Scientist: This site sets exposed aromatic rings beside charged side chains, mostly on strands, so a binder has to cover greasy surface while satisfying polar groups. The target is a bacterial DUF4258 domain-containing protein: MKRIRLSTHACEQALERGATEAEAEEAIRKGSREPATRGREMCRYNFVFNRTWQGKRYSIKQVAPVIKEEANEIVVITVYTFYF

Our first parent sequence is a helical minibinder of 74 residues: QIQISEEEREVLREFFESFKKQHDPDISREDLLEDFAEIFKMVAKGADNNPALKRIKNALSKEQLKKLAKEFLQ

Folding the sequences together gives this model.
């Protein structure tokens, strides 16, 4: 199981968007993956949310890390978060 | 020819605005639109509780998504 690496900056951006480091890691390990541009991949995982985010109520929080998988580690480039 | 309802169009606009808030502010307008279309298609696959997003994904090509996003920027 490869090590997942999130920079301090990536962690801070994820938190601003409502995702913890643990949620990003879970999305990488358990989520779906699809090829993205520039040799990257995008993961996707739905968390049950049923809460308010920025004044609106949502059922699902989707955490979508963009990663670059290398020989010995997975590098997190950024983390998108979408609410449904 | 782009054929989605006004309700579906508003759902797509809300998604685009959310995406835009998270994008790299330094990318070009063209790269923003390309990234949006790609990311929308991937995200909508997991939007099981949102039939409008799934309908839009199935109805519109990447090119049509970019065209609508360009309109949203105006």
């Amino acid at each position: 199981m490869k090590r997942i690496r999130l920079s301090t900056h990536a962690c801070e951006q994820a938190l601003e968007r409502g995702a913890t480091e643990a949620e990003a890691e879970e999305a990488i390990r358990k989520g779906s993956r699809e090829p993205a541009t520039r040799g990257r991949e995008m993961c996707r995982y739905n968390f049950v949310f049923n809460r308010t985010w920025q004044g609106k109520r949502y059922s699902i929080k989707q955490v979508a890390p963009v990663i670059k998988e290398e020989a010995n580690e997975i590098v997190v480039i950024t983390v998108y978060t979408f609410y449904f | 020819q782009i054929q989605i309802s006004e309700e579906e169009r508003e759902v797509l606009r809300e998604f685009f605005e959310s995406f835009k808030k998270q994008h790299d502010p330094d990318i070009s307008r063209e790269d923003l639109l390309e990234d949006f279309a790609e990311i929308f298609k991937m995200v909508a696959k997991g939007a099981d509780n949102n039939p409008a997003l799934k309908r839009i994904k199935n109805a519109l090509s990447k090119e049509q998504l970019k065209k609508l996003a360009k309109e949203f920027l105006q």

Colleague: The structures and outcomes here are all computed predictions, and real binding may differ.

Scientist: Evaluate lysine 21 to serine with glutamine 22 to valine, in the binder's first helix. Lys21 grazes target Gln54, while Gln22 lies against target Arg17 and Tyr80 and hydrogen-bonds with Arg17 and the Thr81 backbone.

Colleague: Predicted affinity decreases sharply, and no reliable bound arrangement emerges. Valine's side chain cannot hydrogen-bond, which may matter, but this variant doesn't separate the edits.

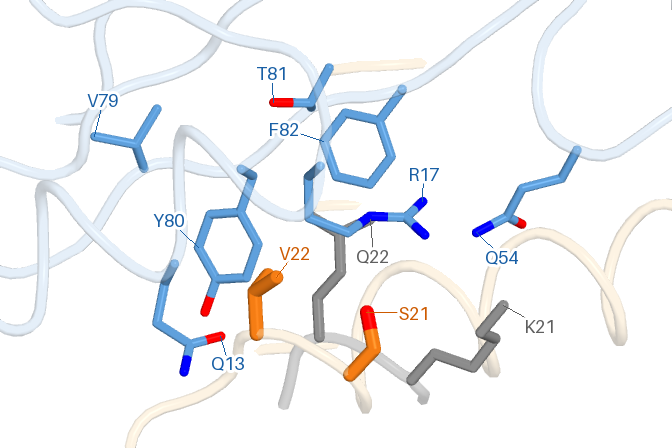
Lysine 21 to serine and glutamine 22 to valine near target Arg17, Gln54 and Thr81, with old side chains gray, new ones orange and target residues blue. Throughout, dashed lines are the polar contacts of just the one model drawn; only those that persist from model to model count as bonds in the text.

Scientist: True or false: phenylalanine 15 to tyrosine with glutamate 38 to arginine boosts affinity. Binder Phe15 touches target Phe82, and Glu38, in the second helix, meets target Ala36 and bonds to the Thr37 backbone.

Colleague: False; predicted affinity goes far down. Tyr15 still touches Phe82, while Arg38 turns to target Met42 and the Pro35 backbone, and binder Ile39 loses Phe82. Either edit could be unsettling the packing.

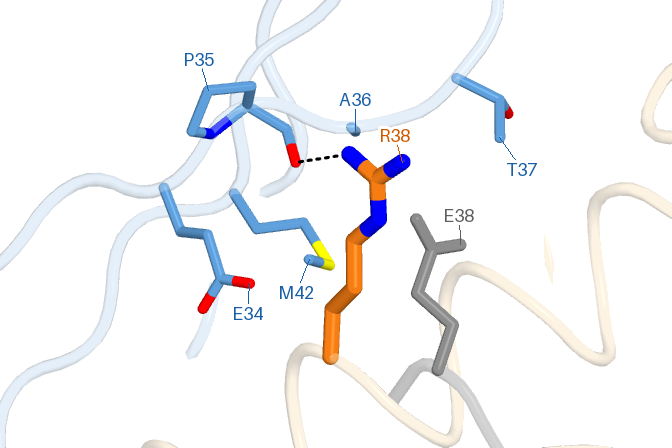
Glutamate 38 to arginine near target Pro35, Ala36, Thr37 and Met42.

Scientist: Predict the outcome of asparagine 49 to proline. This binder loop residue hydrogen-bonds to the backbone of target Phe84.

Colleague: Complex formation is predicted to be strongly disfavoured, with no dependable placement of the binder. Proline probably removes that bond and constrains the loop.

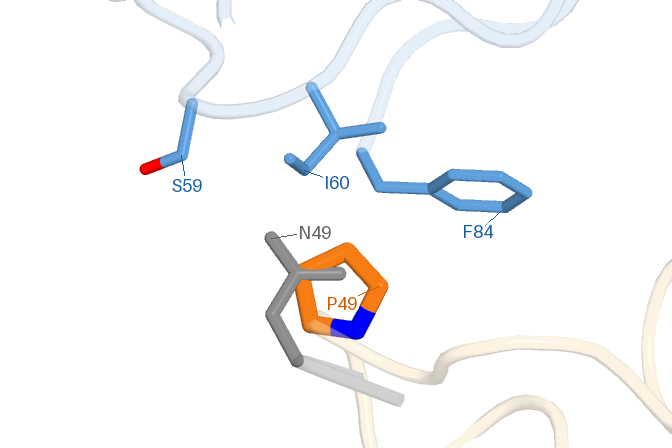
Asparagine 49 to proline near target Ile60 and Phe84.

Scientist: Stronger or weaker with serine 18 to tyrosine? Ser18, in the first helix, only brushes target Thr81 and Phe82.

Colleague: Weaker, in the prediction. Tyr18 bonds to Thr81 and rests against target Phe82 and Tyr83, so the added contacts don't explain the loss.

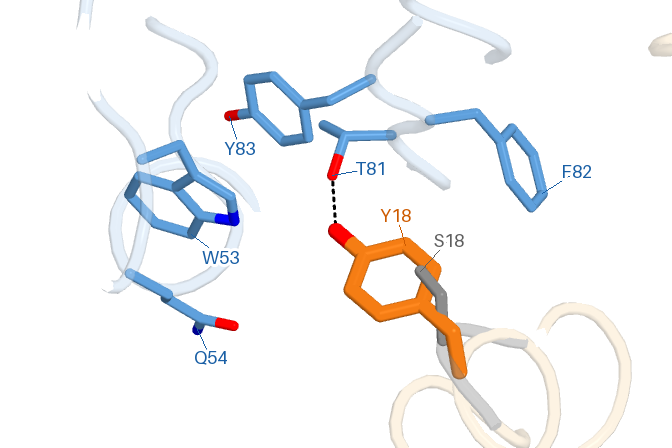
Serine 18 to tyrosine near target Thr81, Phe82 and Tyr83.

Scientist: Would ordering glutamine 22 to threonine alone give me a better binder? That glutamine engages target Arg17, Tyr80 and Thr81.

Colleague: No, a much worse one is expected, and its position on the target is uncertain. Threonine is polar, but probably too short to replace glutamine's bond to Thr81.

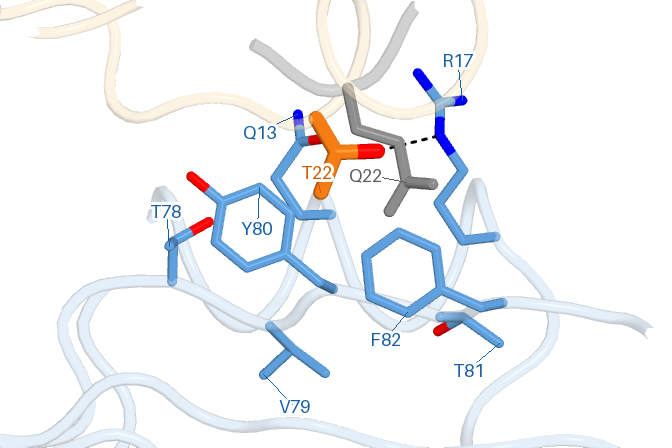
Glutamine 22 to threonine near target Arg17, Tyr80 and Thr81.

Scientist: If we change aspartate 31 to asparagine and isoleucine 39 to valine, in the second helix, do we lose affinity? Asp31 has no steady partner, while Ile39 sits against target Met42, Tyr80 and Phe82.

Colleague: No, we gain predicted affinity, and this becomes the parent sequence. Val39 keeps those partners, Asn31 grazes target Arg38, and binder Ser18 and Val43 settle against target Phe82 and Gln62, respectively. The smaller valine may let the helices seat better, though neither edit can be credited alone.

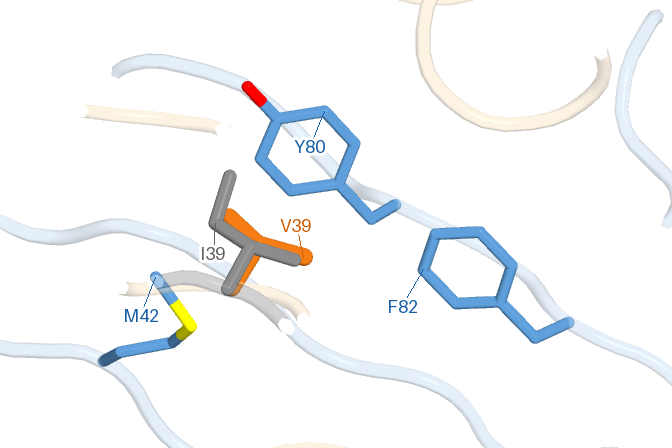
Isoleucine 39 to valine near target Met42, Tyr80 and Phe82.

Scientist: Evaluate lysine 45 to glutamate. This second-helix lysine forms a salt bridge with target Glu34.

Colleague: Computed affinity decreases. Glu45 loses the bridge and only skims target Arg44, and its negative charge probably repels Glu34.

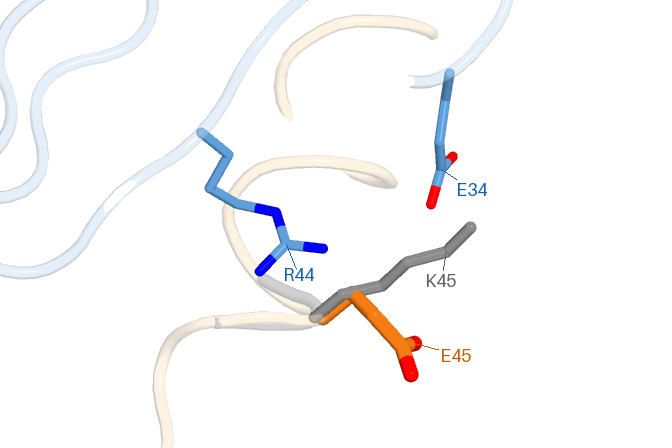
Lysine 45 to glutamate near target Glu34 and Arg44.

Scientist: True or false: phenylalanine 19 to isoleucine raises affinity. This first-helix ring contacts target Tyr80 and Phe82.

Colleague: False; modelled affinity drops steeply. Ile19 keeps only Phe82, while binder Ser18 loses its packing with Phe82 and binder Asn49 with target Ile60. Spanning both aromatics seems to need the broad ring.

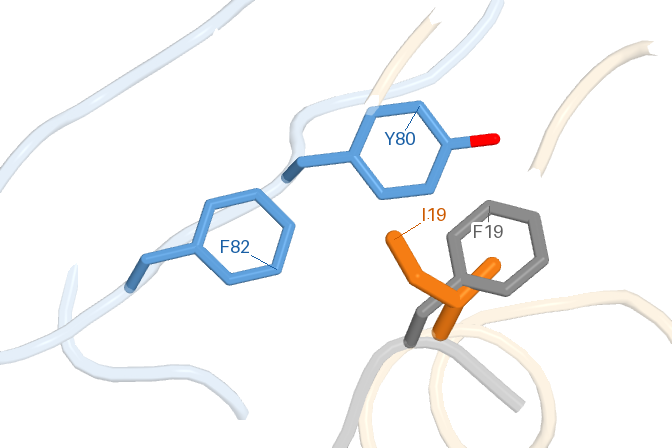
Phenylalanine 19 to isoleucine near target Tyr80 and Phe82.

Scientist: Predict the outcome of glutamine 22 to threonine in the current parent sequence, where Gln22 still holds target Arg17, Tyr80 and Thr81.

Colleague: Complex formation is again predicted to be strongly disfavoured. Thr22 keeps Tyr80 but bonds to target His9, Gln13 and Thr78. New salt bridges form nearby, yet binder Ser18, Phe19 and Val39 all lose target Phe82. The new polar contacts apparently cannot repay that loss.

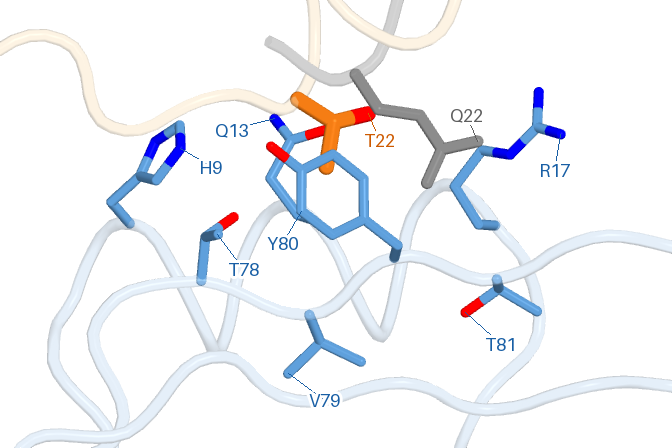
Glutamine 22 to threonine near target His9, Gln13, Thr78 and Tyr80.

Scientist: Stronger or weaker with glutamate 38 to valine? Binder Glu38 touches target Ala36 and bonds to the Thr37 backbone.

Colleague: Stronger, as modelled, so the edit joins the parent sequence. Val38 nestles against both residues and binder Asp35 gains a bond to Thr37, though binder Ser18 loses its packing with target Phe82. A compact nonpolar side chain plausibly suits the methyl groups of alanine and threonine.

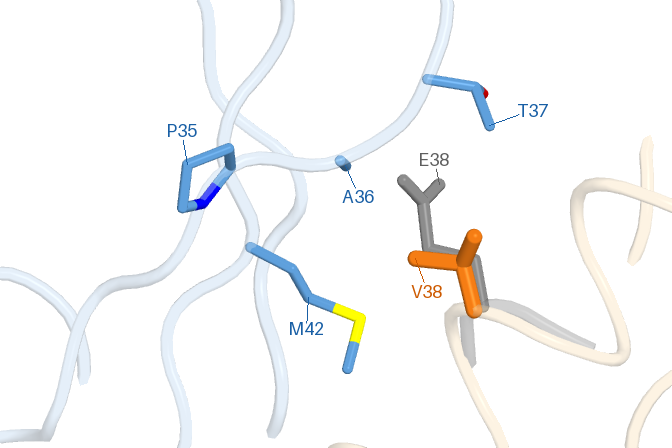
Glutamate 38 to valine near target Ala36 and Thr37.

Scientist: Would ordering lysine 67 to alanine give me a better binder? Lys67, in the fourth helix, has no lasting target contact.

Colleague: No, an equivalent one is predicted. Ala67 has no partner either, and the parent sequence stays.

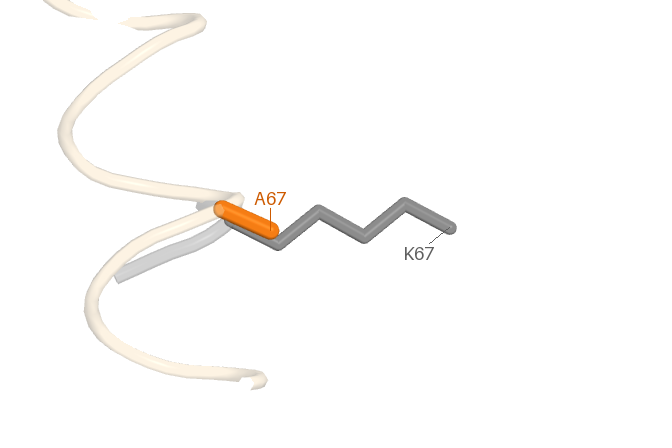
Lysine 67 to alanine, with no target residue close enough to draw.

Scientist: If we change aspartate 48 to histidine, do we lose affinity? This binder loop residue has no steady contact.

Colleague: No, predicted affinity is kept. His48 just brushes target Asn46, probably too lightly to matter, and isn't carried forward.

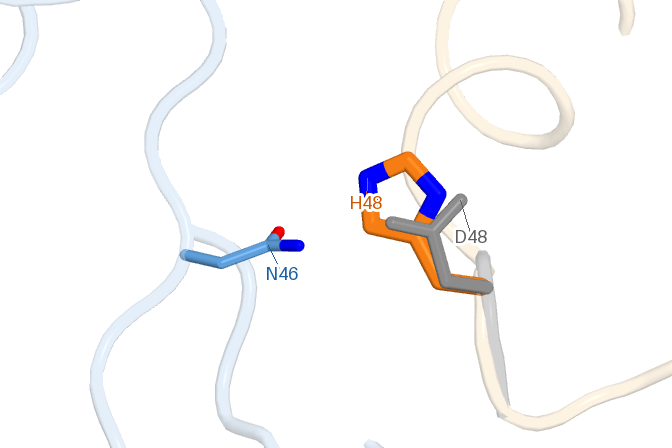
Aspartate 48 to histidine near target Asn46.

Scientist: Evaluate methionine 42 to isoleucine in the binder's second helix. It lies against target Glu34 and the target's own Met42, with a backbone hydrogen bond to target Arg44.

Colleague: Predicted affinity increases, giving a new parent sequence. Ile42 keeps the same contacts, so they don't explain the gain. Perhaps the stiffer, branched side chain gives up less freedom on binding.

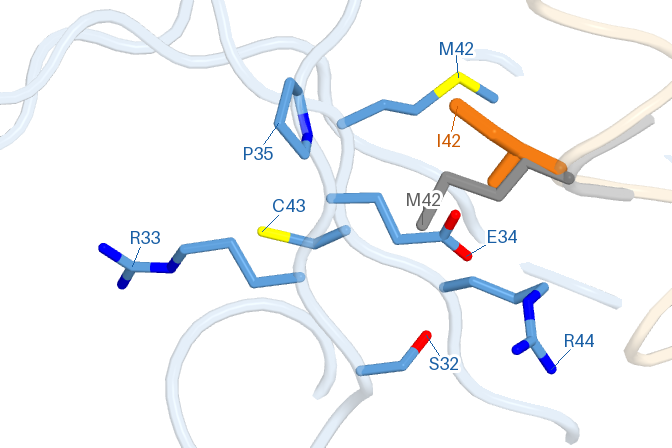
Methionine 42 to isoleucine near target Glu34, Met42 and Arg44.

Scientist: True or false: arginine 13 to lysine boosts affinity. This first-helix arginine doesn't consistently touch the target.

Colleague: False; computed affinity stays level. Lys13 keeps the charge and likewise finds no partner, so arginine remains.

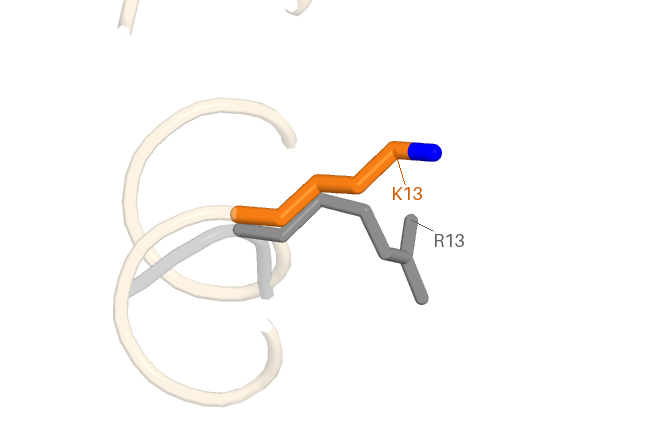
Arginine 13 to lysine, with no target residue close enough to draw.

Scientist: Predict the outcome of glutamate 7 to tyrosine with aspartate 48 to histidine. Glu7, in the first helix, has no target partner, but binder Asp48 now hydrogen-bonds to target Asn46.

Colleague: The pair is predicted to leave complex formation about unchanged, and neither edit is kept. Tyr7 makes no steady contact and His48 only grazes Asn46, suggesting that the bond is dispensable.

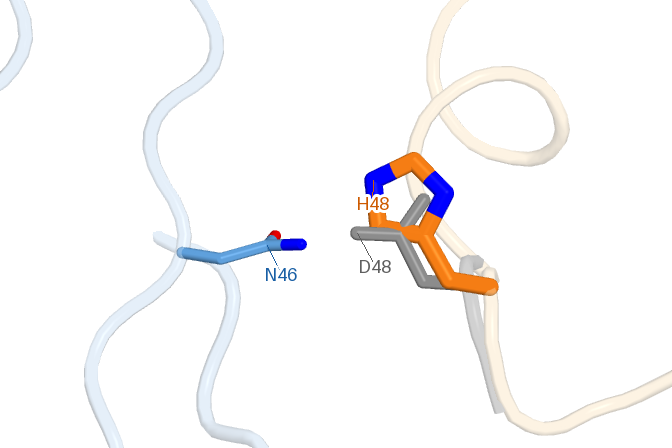
Aspartate 48 to histidine beside target Asn46.

Scientist: Stronger or weaker with lysine 66 to arginine, at a fourth-helix position with no stable target contact?

Colleague: Neither; predicted binding is about equal. Arg66 doesn't engage the target either, so lysine stays.

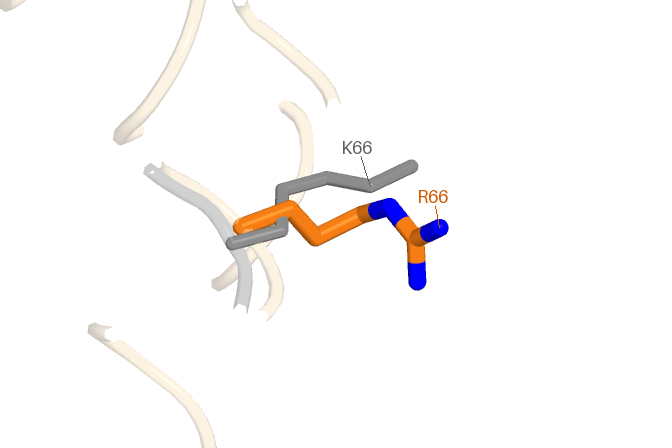
Lysine 66 to arginine, with no target residue close enough to draw.

Scientist: Would ordering glutamine 64 to glutamate with lysine 70 to leucine give me a better binder? Neither fourth-helix residue holds the target.

Colleague: No, an equivalent binder is expected, probably because the replacements also lack steady contacts. The parent sequence is unchanged.

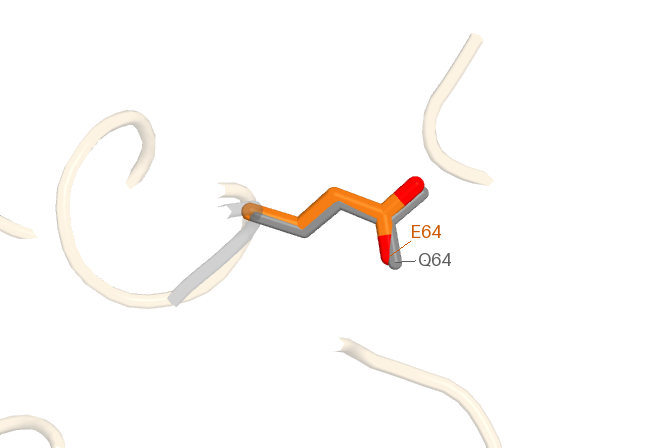
Glutamine 64 to glutamate, with no target residue close enough to draw.

Scientist: Which design comes out best overall?

Colleague: The one carrying Asn31, Val38, Val39 and Ile42. It has a confidently modelled interface and is predicted to bind far better than the start: QIQISEEEREVLREFFESFKKQHDPDISRENLLEDFAVVFKIVAKGADNNPALKRIKNALSKEQLKKLAKEFLQ

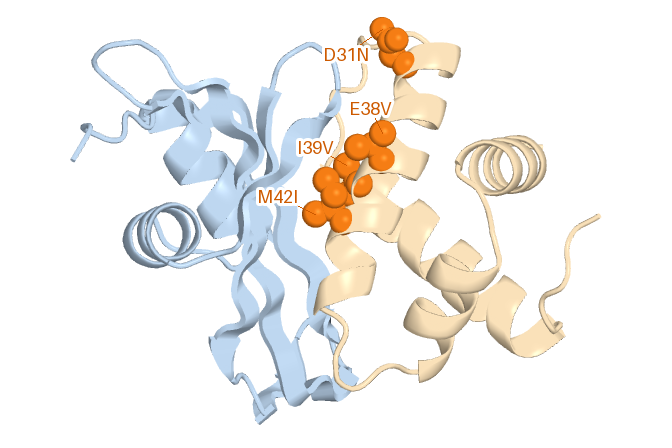
The final complex, with the target pale blue, the binder pale orange and side chains that differ from the start as orange spheres.

Scientist: So what does this target want from a binder?

Colleague: The predictions favour nonpolar cover for its aromatics: binder Phe15 on target Phe82, Phe19 and Val39 across target Tyr80 and Phe82, and Val43, Ala47 and Leu53 around target Phe84. Branched nonpolar side chains suit the second helix, with Val38 on target Ala36 and Thr37, and Ile42 on target Met42.

They also favour specific polar links: binder Gln22 to the target's Thr81 backbone, Asn49 to its Phe84 backbone, and a positive Lys45 to its Glu34. In the binder, they argue against shortening residue 22, removing the ring at 19, or placing tyrosine at 18, glutamate at 45 or proline at 49. The edits away from the interface bring no predicted gain.